# Designing a Minibinder against a Putative Nitroreductase

The most distinctive feature of this site is an arginine in a loop near the start of the target chain, with a histidine just before it and a lysine and a glutamate close by. The target is a putative NAD(P)H nitroreductase from Sulfobacillus, and the sequence shown may be only one of its domains. The binder is a minibinder of 66 residues. Structures and outcomes alike were computed here; none was measured in an assay.

Target sequence: MDLYEGLISRRTIHRFRTDPVPDDIIRLMLSAAIQAPNHHLTQPWRFVVIRGQSLQELANYRYEVALDKAQRQNRPHAERIAEQARTEFAMLSVVVAVIQVLADDPYRQQEDYAAVSCATYAMMLAAWSQGVGTYWGTGAITRYPPVLKLCQVADNERIVALVRVGYPKEIPHVPRMAAEDKTLWLT

Starting design: REFSSEEEDAMAEKIAKNPEEYKDNIIVVLGLEDDKEYEEVMKLPEELKFYYYRIVAEIILQVYYN

The arginine is R15, flanked by H14, K169 and E170. In the starting design, binder E8 (helix 1) and E58 (helix 4) both formed salt bridges with target R15 and K169, while binder Y51 lay against H14, R15, E170 and P172. Farther along, binder D24 (helix 2) paired with target R75, and binder I59, V63 and Y64 (helix 4) covered the target helix containing Q84 and E88.

## D24E/L48Y/Y64R

The binder was changed by D24E/L48Y/Y64R, and what followed for binding was a predicted impairment. The starting design remained the running best. E24 kept the salt bridge with target R75 and its packing on R75 and I81, and added P76. Y48, in helix 4, packed on V174, which L48 had only grazed. Y64 had packed on R80 and hydrogen-bonded to Q84; R64 held neither steadily, perhaps because its positive charge was unwelcome near R80. The three replacements came together, so the loss cannot be assigned to one.

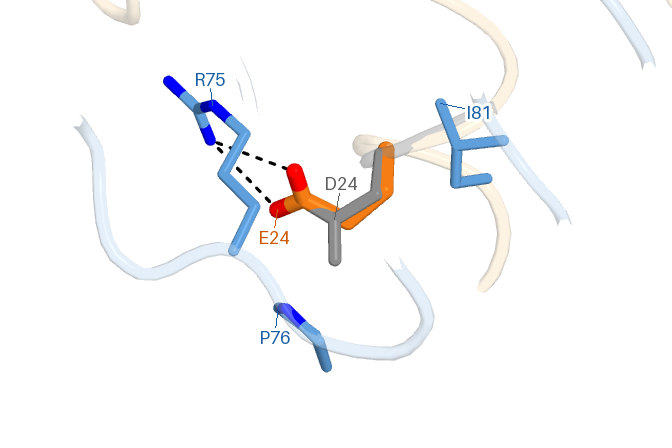
Binder D24E beside target R75, P76 and I81, with the old side chain gray, the new one orange and the target residues blue. Only one of the repeated predictions is pictured each time, with dashes for its possible hydrogen bonds; the text follows the consensus of the predictions, so the two can differ.

## G31D/Y52F

Edited by G31D/Y52F, the binder was predicted to bind the target about as strongly as before, and the starting design was kept. Loop residue G31 had only skirted target K69, whereas D31 formed salt bridges with R62 and K69. In helix 4, F52 stayed as loosely placed near H14 as Y52 had been. The contacts do not explain why the new charge pairing brought no predicted gain.

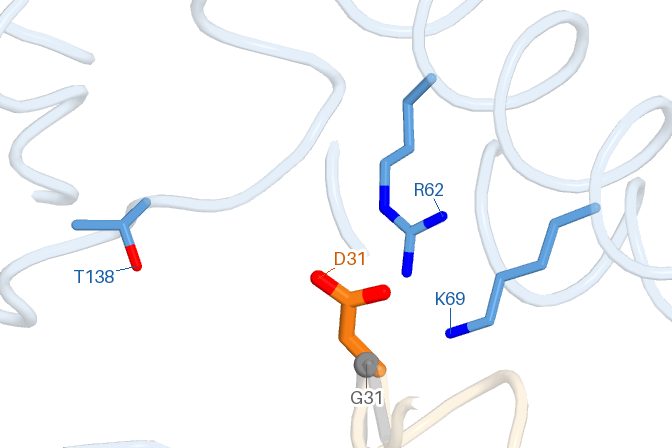
Binder G31D beside target R62, K69 and T138.

## D24N/Y64R

The predicted affinity of the D24N/Y64R variant, set against the running best, came out far behind, so the starting design stayed in place. No trustworthy bound arrangement emerged, and the new contacts cannot be read. What was at stake is clear: D24's salt bridge with target R75, and Y64's contacts with R80 and Q84. Asparagine is uncharged and cannot replace that salt bridge, which may have contributed.

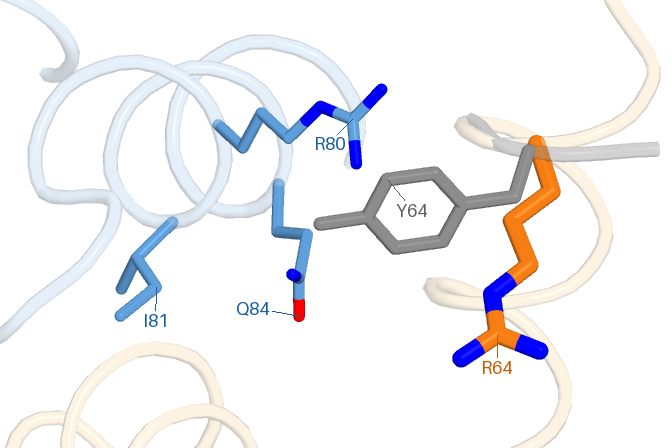
Binder Y64R, laid onto the earlier design's pose, beside target R80, I81 and Q84.

## Y52F/I55A

Y52F/I55A made predicted binding far stronger, and this variant became the running best. F52 now packed on target H14, which Y52 had barely met. A55, also in helix 4, kept I55's packing on R15 but gave up H14. Elsewhere, binder L48 gained V174 and P45 gained P175, while Y51 lost a hydrogen bond to the H14 side chain. The smaller residue at 55 may have let the surrounding contacts settle better. Y52F had brought no predicted gain alongside G31D, which hints that I55A mattered, but neither replacement was tested alone.

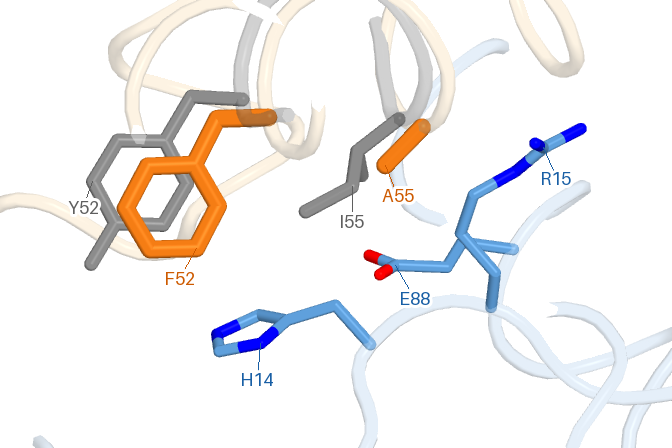
Binder I55A and Y52F beside target H14, R15 and E88.

## F52Y/A55V/Y65M

The binder was changed by F52Y/A55V/Y65M, and what followed was a predicted impairment of binding; the running best was unchanged. Y52 still packed on target H14, and V55 touched H14 as well as R15. Residue 65, in the loop after helix 4, had no steady contact in either form. Binder L48 lost V174, and Y51 lost its hydrogen bond to the backbone of E170. Extra bulk at 55 is one possible cause, though the replacements were not separated.

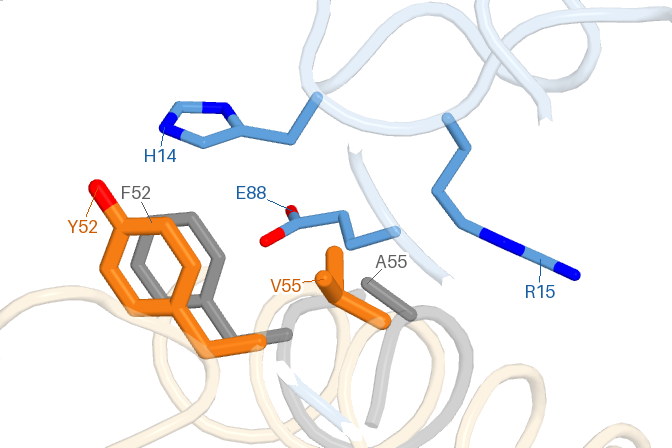
Binder A55V and F52Y beside target H14, R15 and E88.

## D24M/I27R/F52L

Edited by D24M/I27R/F52L, the binder was predicted to bind the target far less strongly, and the running best held. The model gave no dependable bound pose. Before the change, D24 paired with target R75, I27 sat lightly beside the same arginine, and F52 packed on H14. Methionine removes a negative charge near R75 and arginine at 27 adds a positive one, so charge may be part of the answer.

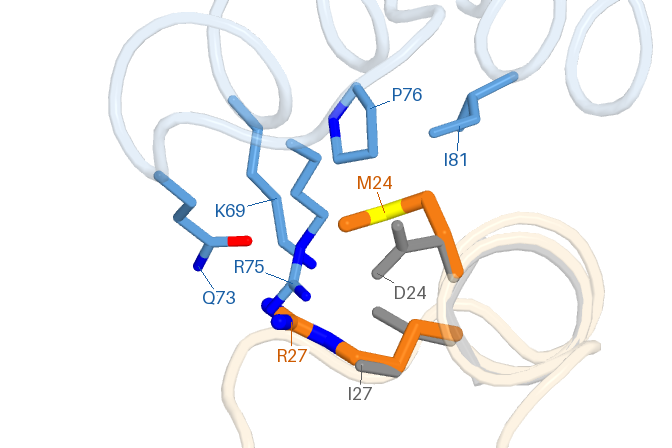
Binder D24M and I27R, laid onto the earlier design's pose, beside target K69, Q73, R75, P76 and I81.

## G31D/K36E/P45D

The predicted affinity of the G31D/K36E/P45D variant, set against the running best, came out ahead, and the variant was carried forward. D31 sat near target R62, Y135, T138 and R164 without a firm contact. Residue 36, in helix 3, had no steady contact before or after. D45, in a loop, kept P45's packing on P175. Binder V28 gained packing on Q84 and A85. All three replacements made the binder more negative, which may suit a site rich in arginine and lysine, but their separate effects are unknown.

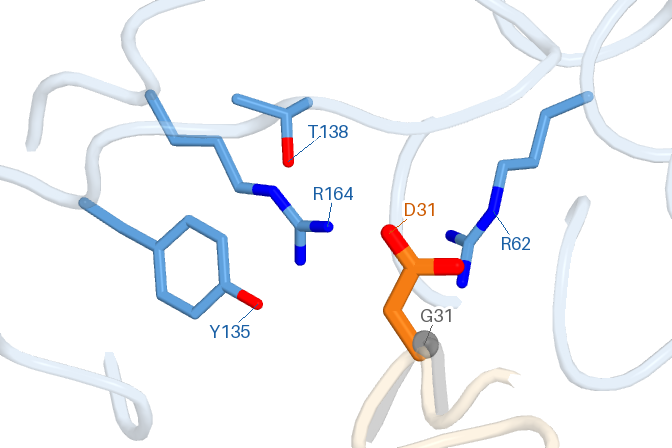
Binder G31D beside target R62, Y135, T138 and R164.

## L32H/D34A

L32H/D34A made predicted binding far weaker, and the running best stayed. Both residues lie in the loop after helix 2. H32 preserved the backbone hydrogen bond to target K69. D34 had only skimmed Q73 and R75, and A34 merely neared K69. Binder E33 lost its backbone bond to Q73, and Y64 lost its hydrogen bond to Q84. Removing an acid near R75 may have contributed, but the contacts do not settle why the drop was so large.

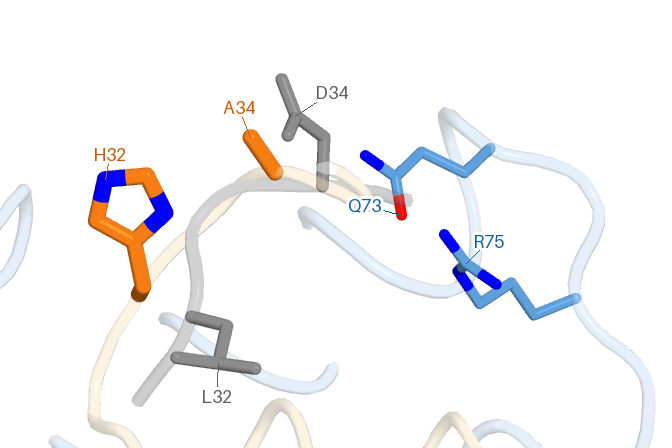
Binder L32H and D34A beside target Q73 and R75.

## E8H/V29P/Y64F

The binder was changed by E8H/V29P/Y64F, and what followed was a large predicted impairment of binding. The running best was retained. H8 only brushed target R15 and K169, where E8 had formed salt bridges. P29, in helix 2, gained a backbone hydrogen bond to R62 and packing on Q84. F64 kept its packing on R80 but lost the hydrogen bond to Q84. The missing acid at position 8 is a plausible contributor, not an isolated cause.

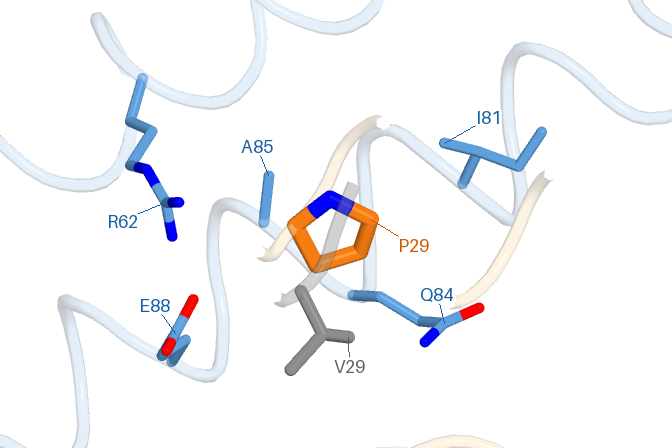
Binder V29P beside target R62, I81, Q84, A85 and E88.

## D24P/E58M

Edited by D24P/E58M, the binder was predicted to bind the target far less strongly, so the running best did not change. P24 still packed on target I81 but lost R75 altogether. M58 lay only loosely near R15, F16 and K169, without E58's salt bridges. Two acids facing basic residues were gone, a likely though unseparated reason.

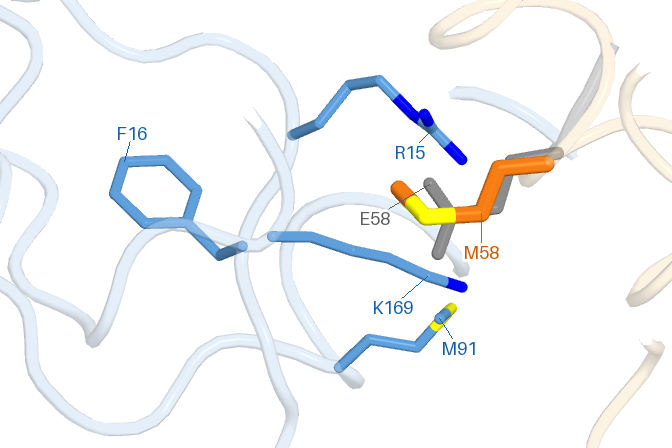
Binder E58M beside target R15, F16, M91 and K169.

## E33L/E58W

The predicted affinity of the E33L/E58W variant, set against the running best, came out far behind, and the variant was set aside. The binder also adopted a different pose. The backbone of loop residue 33 now bonded to target Y135 instead of K69 and Q73. W58 packed on R15 and E88, but an uncharged side chain could not restore the salt bridges with R15 and K169.

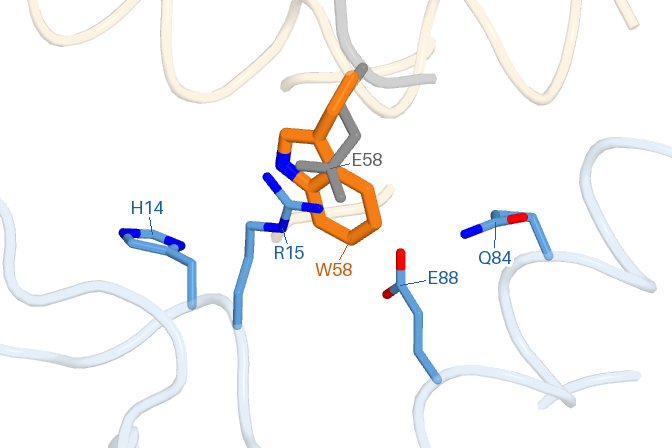
Binder E58W beside target H14, R15, Q84 and E88, with the old binder laid onto the new pose.

## L32F/E47T/V63R

L32F/E47T/V63R made predicted binding far weaker, leaving the running best in place. F32 kept the backbone hydrogen bond to target K69. E47, in helix 4, had grazed H173, and T47 reached nothing steadily. R63 kept V63's packing on E83 and Q84 but lost T87, and formed no salt bridge with E83. These modest changes do not account for the size of the drop.

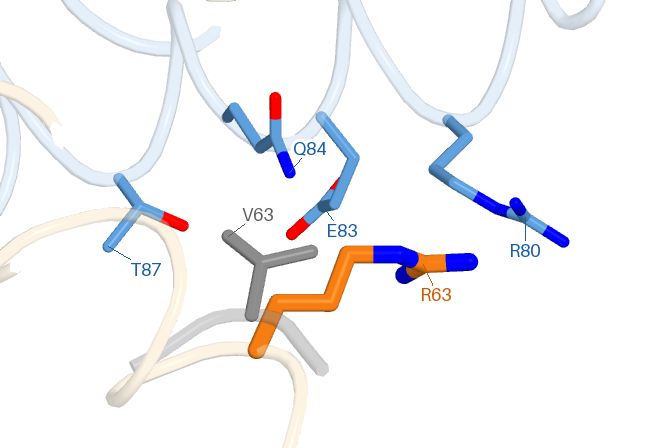
Binder V63R beside target R80, E83, Q84 and T87.

## V28E/L30F

The binder was changed by V28E/L30F, and what followed was a large predicted impairment of binding; the running best stood. Both residues are in helix 2. E28 kept its backbone hydrogen bond to target R62 and added a salt bridge with it, but lost packing on Q84. F30 packed on H14, which L30 had scarcely met. Binder E33 lost its backbone bond to K69. The gains make the result hard to explain from contacts alone.

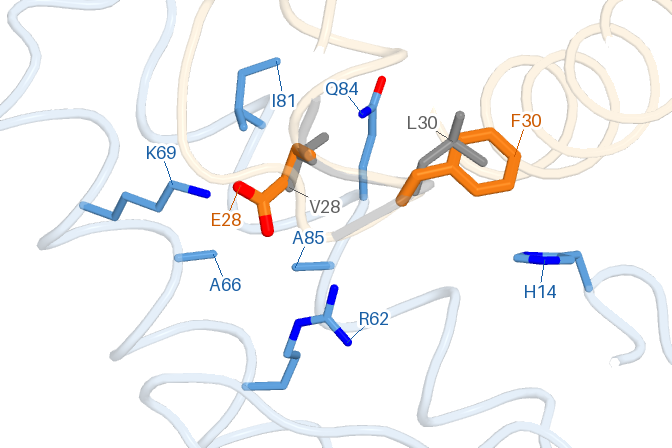
Binder V28E and L30F beside target H14, R62, A66, K69, I81, Q84 and A85.

## E8Y/Y51W

Edited by E8Y/Y51W, the binder was predicted to bind the target far less strongly, and the running best was kept. No reliable pose was found. In the running best, the Y51 side chain hydrogen-bonded to the backbone of target H14, R15 and E170, while E8 paired with R15 and K169. Tryptophan is bulkier and lacks tyrosine's hydroxyl, and tyrosine at 8 lacks the acid's charge; either may have mattered.

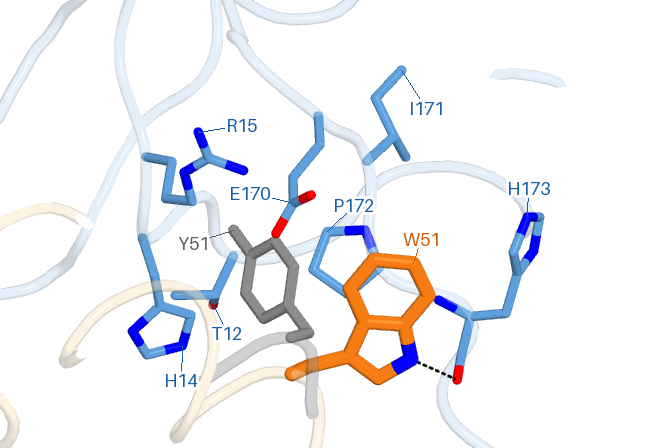
Binder Y51W beside target T12, H14, R15, E170, I171, P172 and H173.

## E33D/A55K

The predicted affinity of the E33D/A55K variant, set against the running best, came out behind, so nothing was carried forward. D33 kept its backbone bond to target Q73 but lost the one to K69. K55 gained a salt bridge with E88 and a hydrogen bond to the backbone of H14. Meanwhile binder V28, L48 and D45 lost Q84, V174 and P175 respectively. The larger side chain at 55 may have cost more than its new contacts returned.

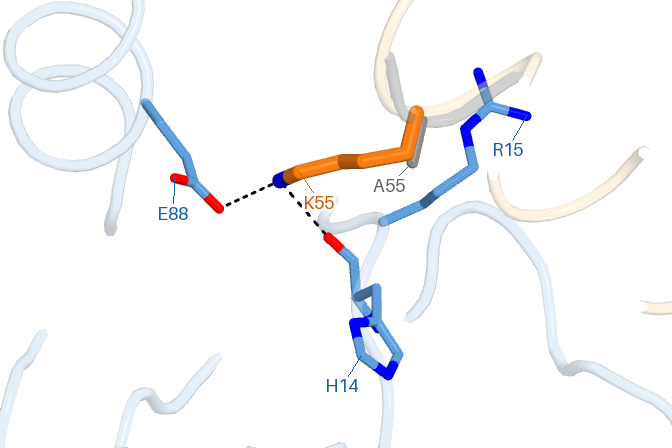
Binder A55K beside target H14, R15 and E88.

## R54N/I59A

R54N/I59A made predicted binding far weaker, and the running best was unchanged. N54 still packed on target R15 but lost R54's salt bridge with E170. A59 only skimmed Q84 and E88, where I59 had packed. Lost charge pairing and lost apolar surface are both reasonable explanations, and the pair cannot be divided.

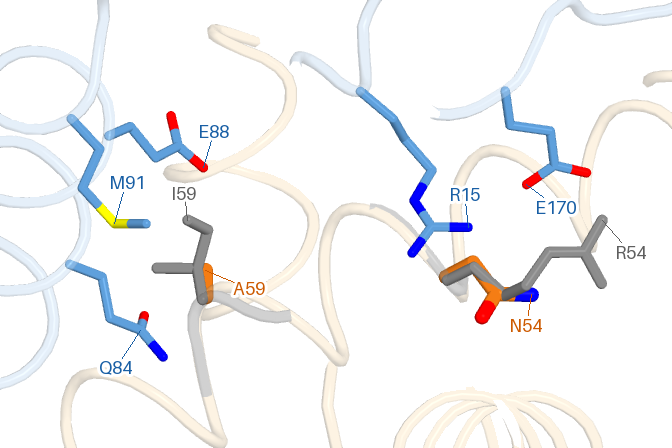
Binder R54N and I59A beside target R15, Q84, E88, M91 and E170.

## The Best Design and What the Target Wants

The best design overall was the G31D/K36E/P45D variant, built on Y52F/I55A. Its binding was predicted to be far stronger than the starting design's.

Final design: REFSSEEEDAMAEKIAKNPEEYKDNIIVVLDLEDDEEYEEVMKLDEELKFYFYRAVAEIILQVYYN

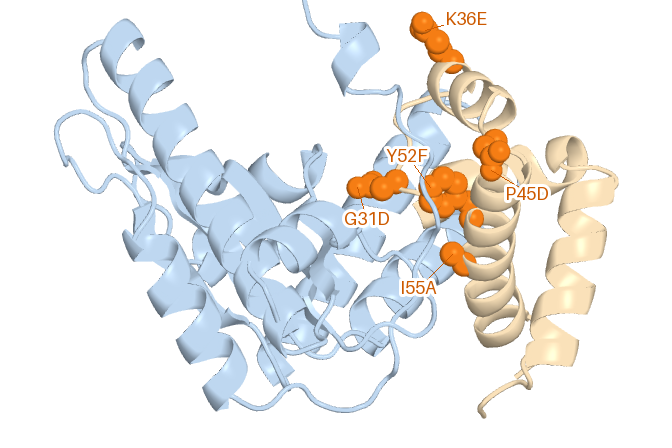
The whole final complex, with the target pale blue, the binder pale orange and the side chains that differ from the start shown as orange spheres.

The predictions favor acids facing the target's basic residues: E8 and E58 toward R15 and K169, and D24 toward R75. Every variant that replaced one of these with a non-acid was predicted to be far weaker, though always with other edits. They also favor keeping Y51 over H14, R15 and E170, and R54 paired with E170.

Position 55 seems to want a small side chain: alanine arrived with a large predicted gain, while valine and lysine each came with a loss. Along the Q84 and E88 helix, apolar I59 and V63 are worth keeping, as is Y64, which offers both packing and a hydrogen bond. Aspartate at 31 was neutral in one combination and part of a gain in another, so its own value remains open.

What the predictions advise against is removing acids near R15 or R75, adding bulk at 55, and disturbing the 32–34 loop. They also warn against judging a replacement by its new contacts alone: E28 and K55 each gained a salt bridge in variants predicted to bind less well.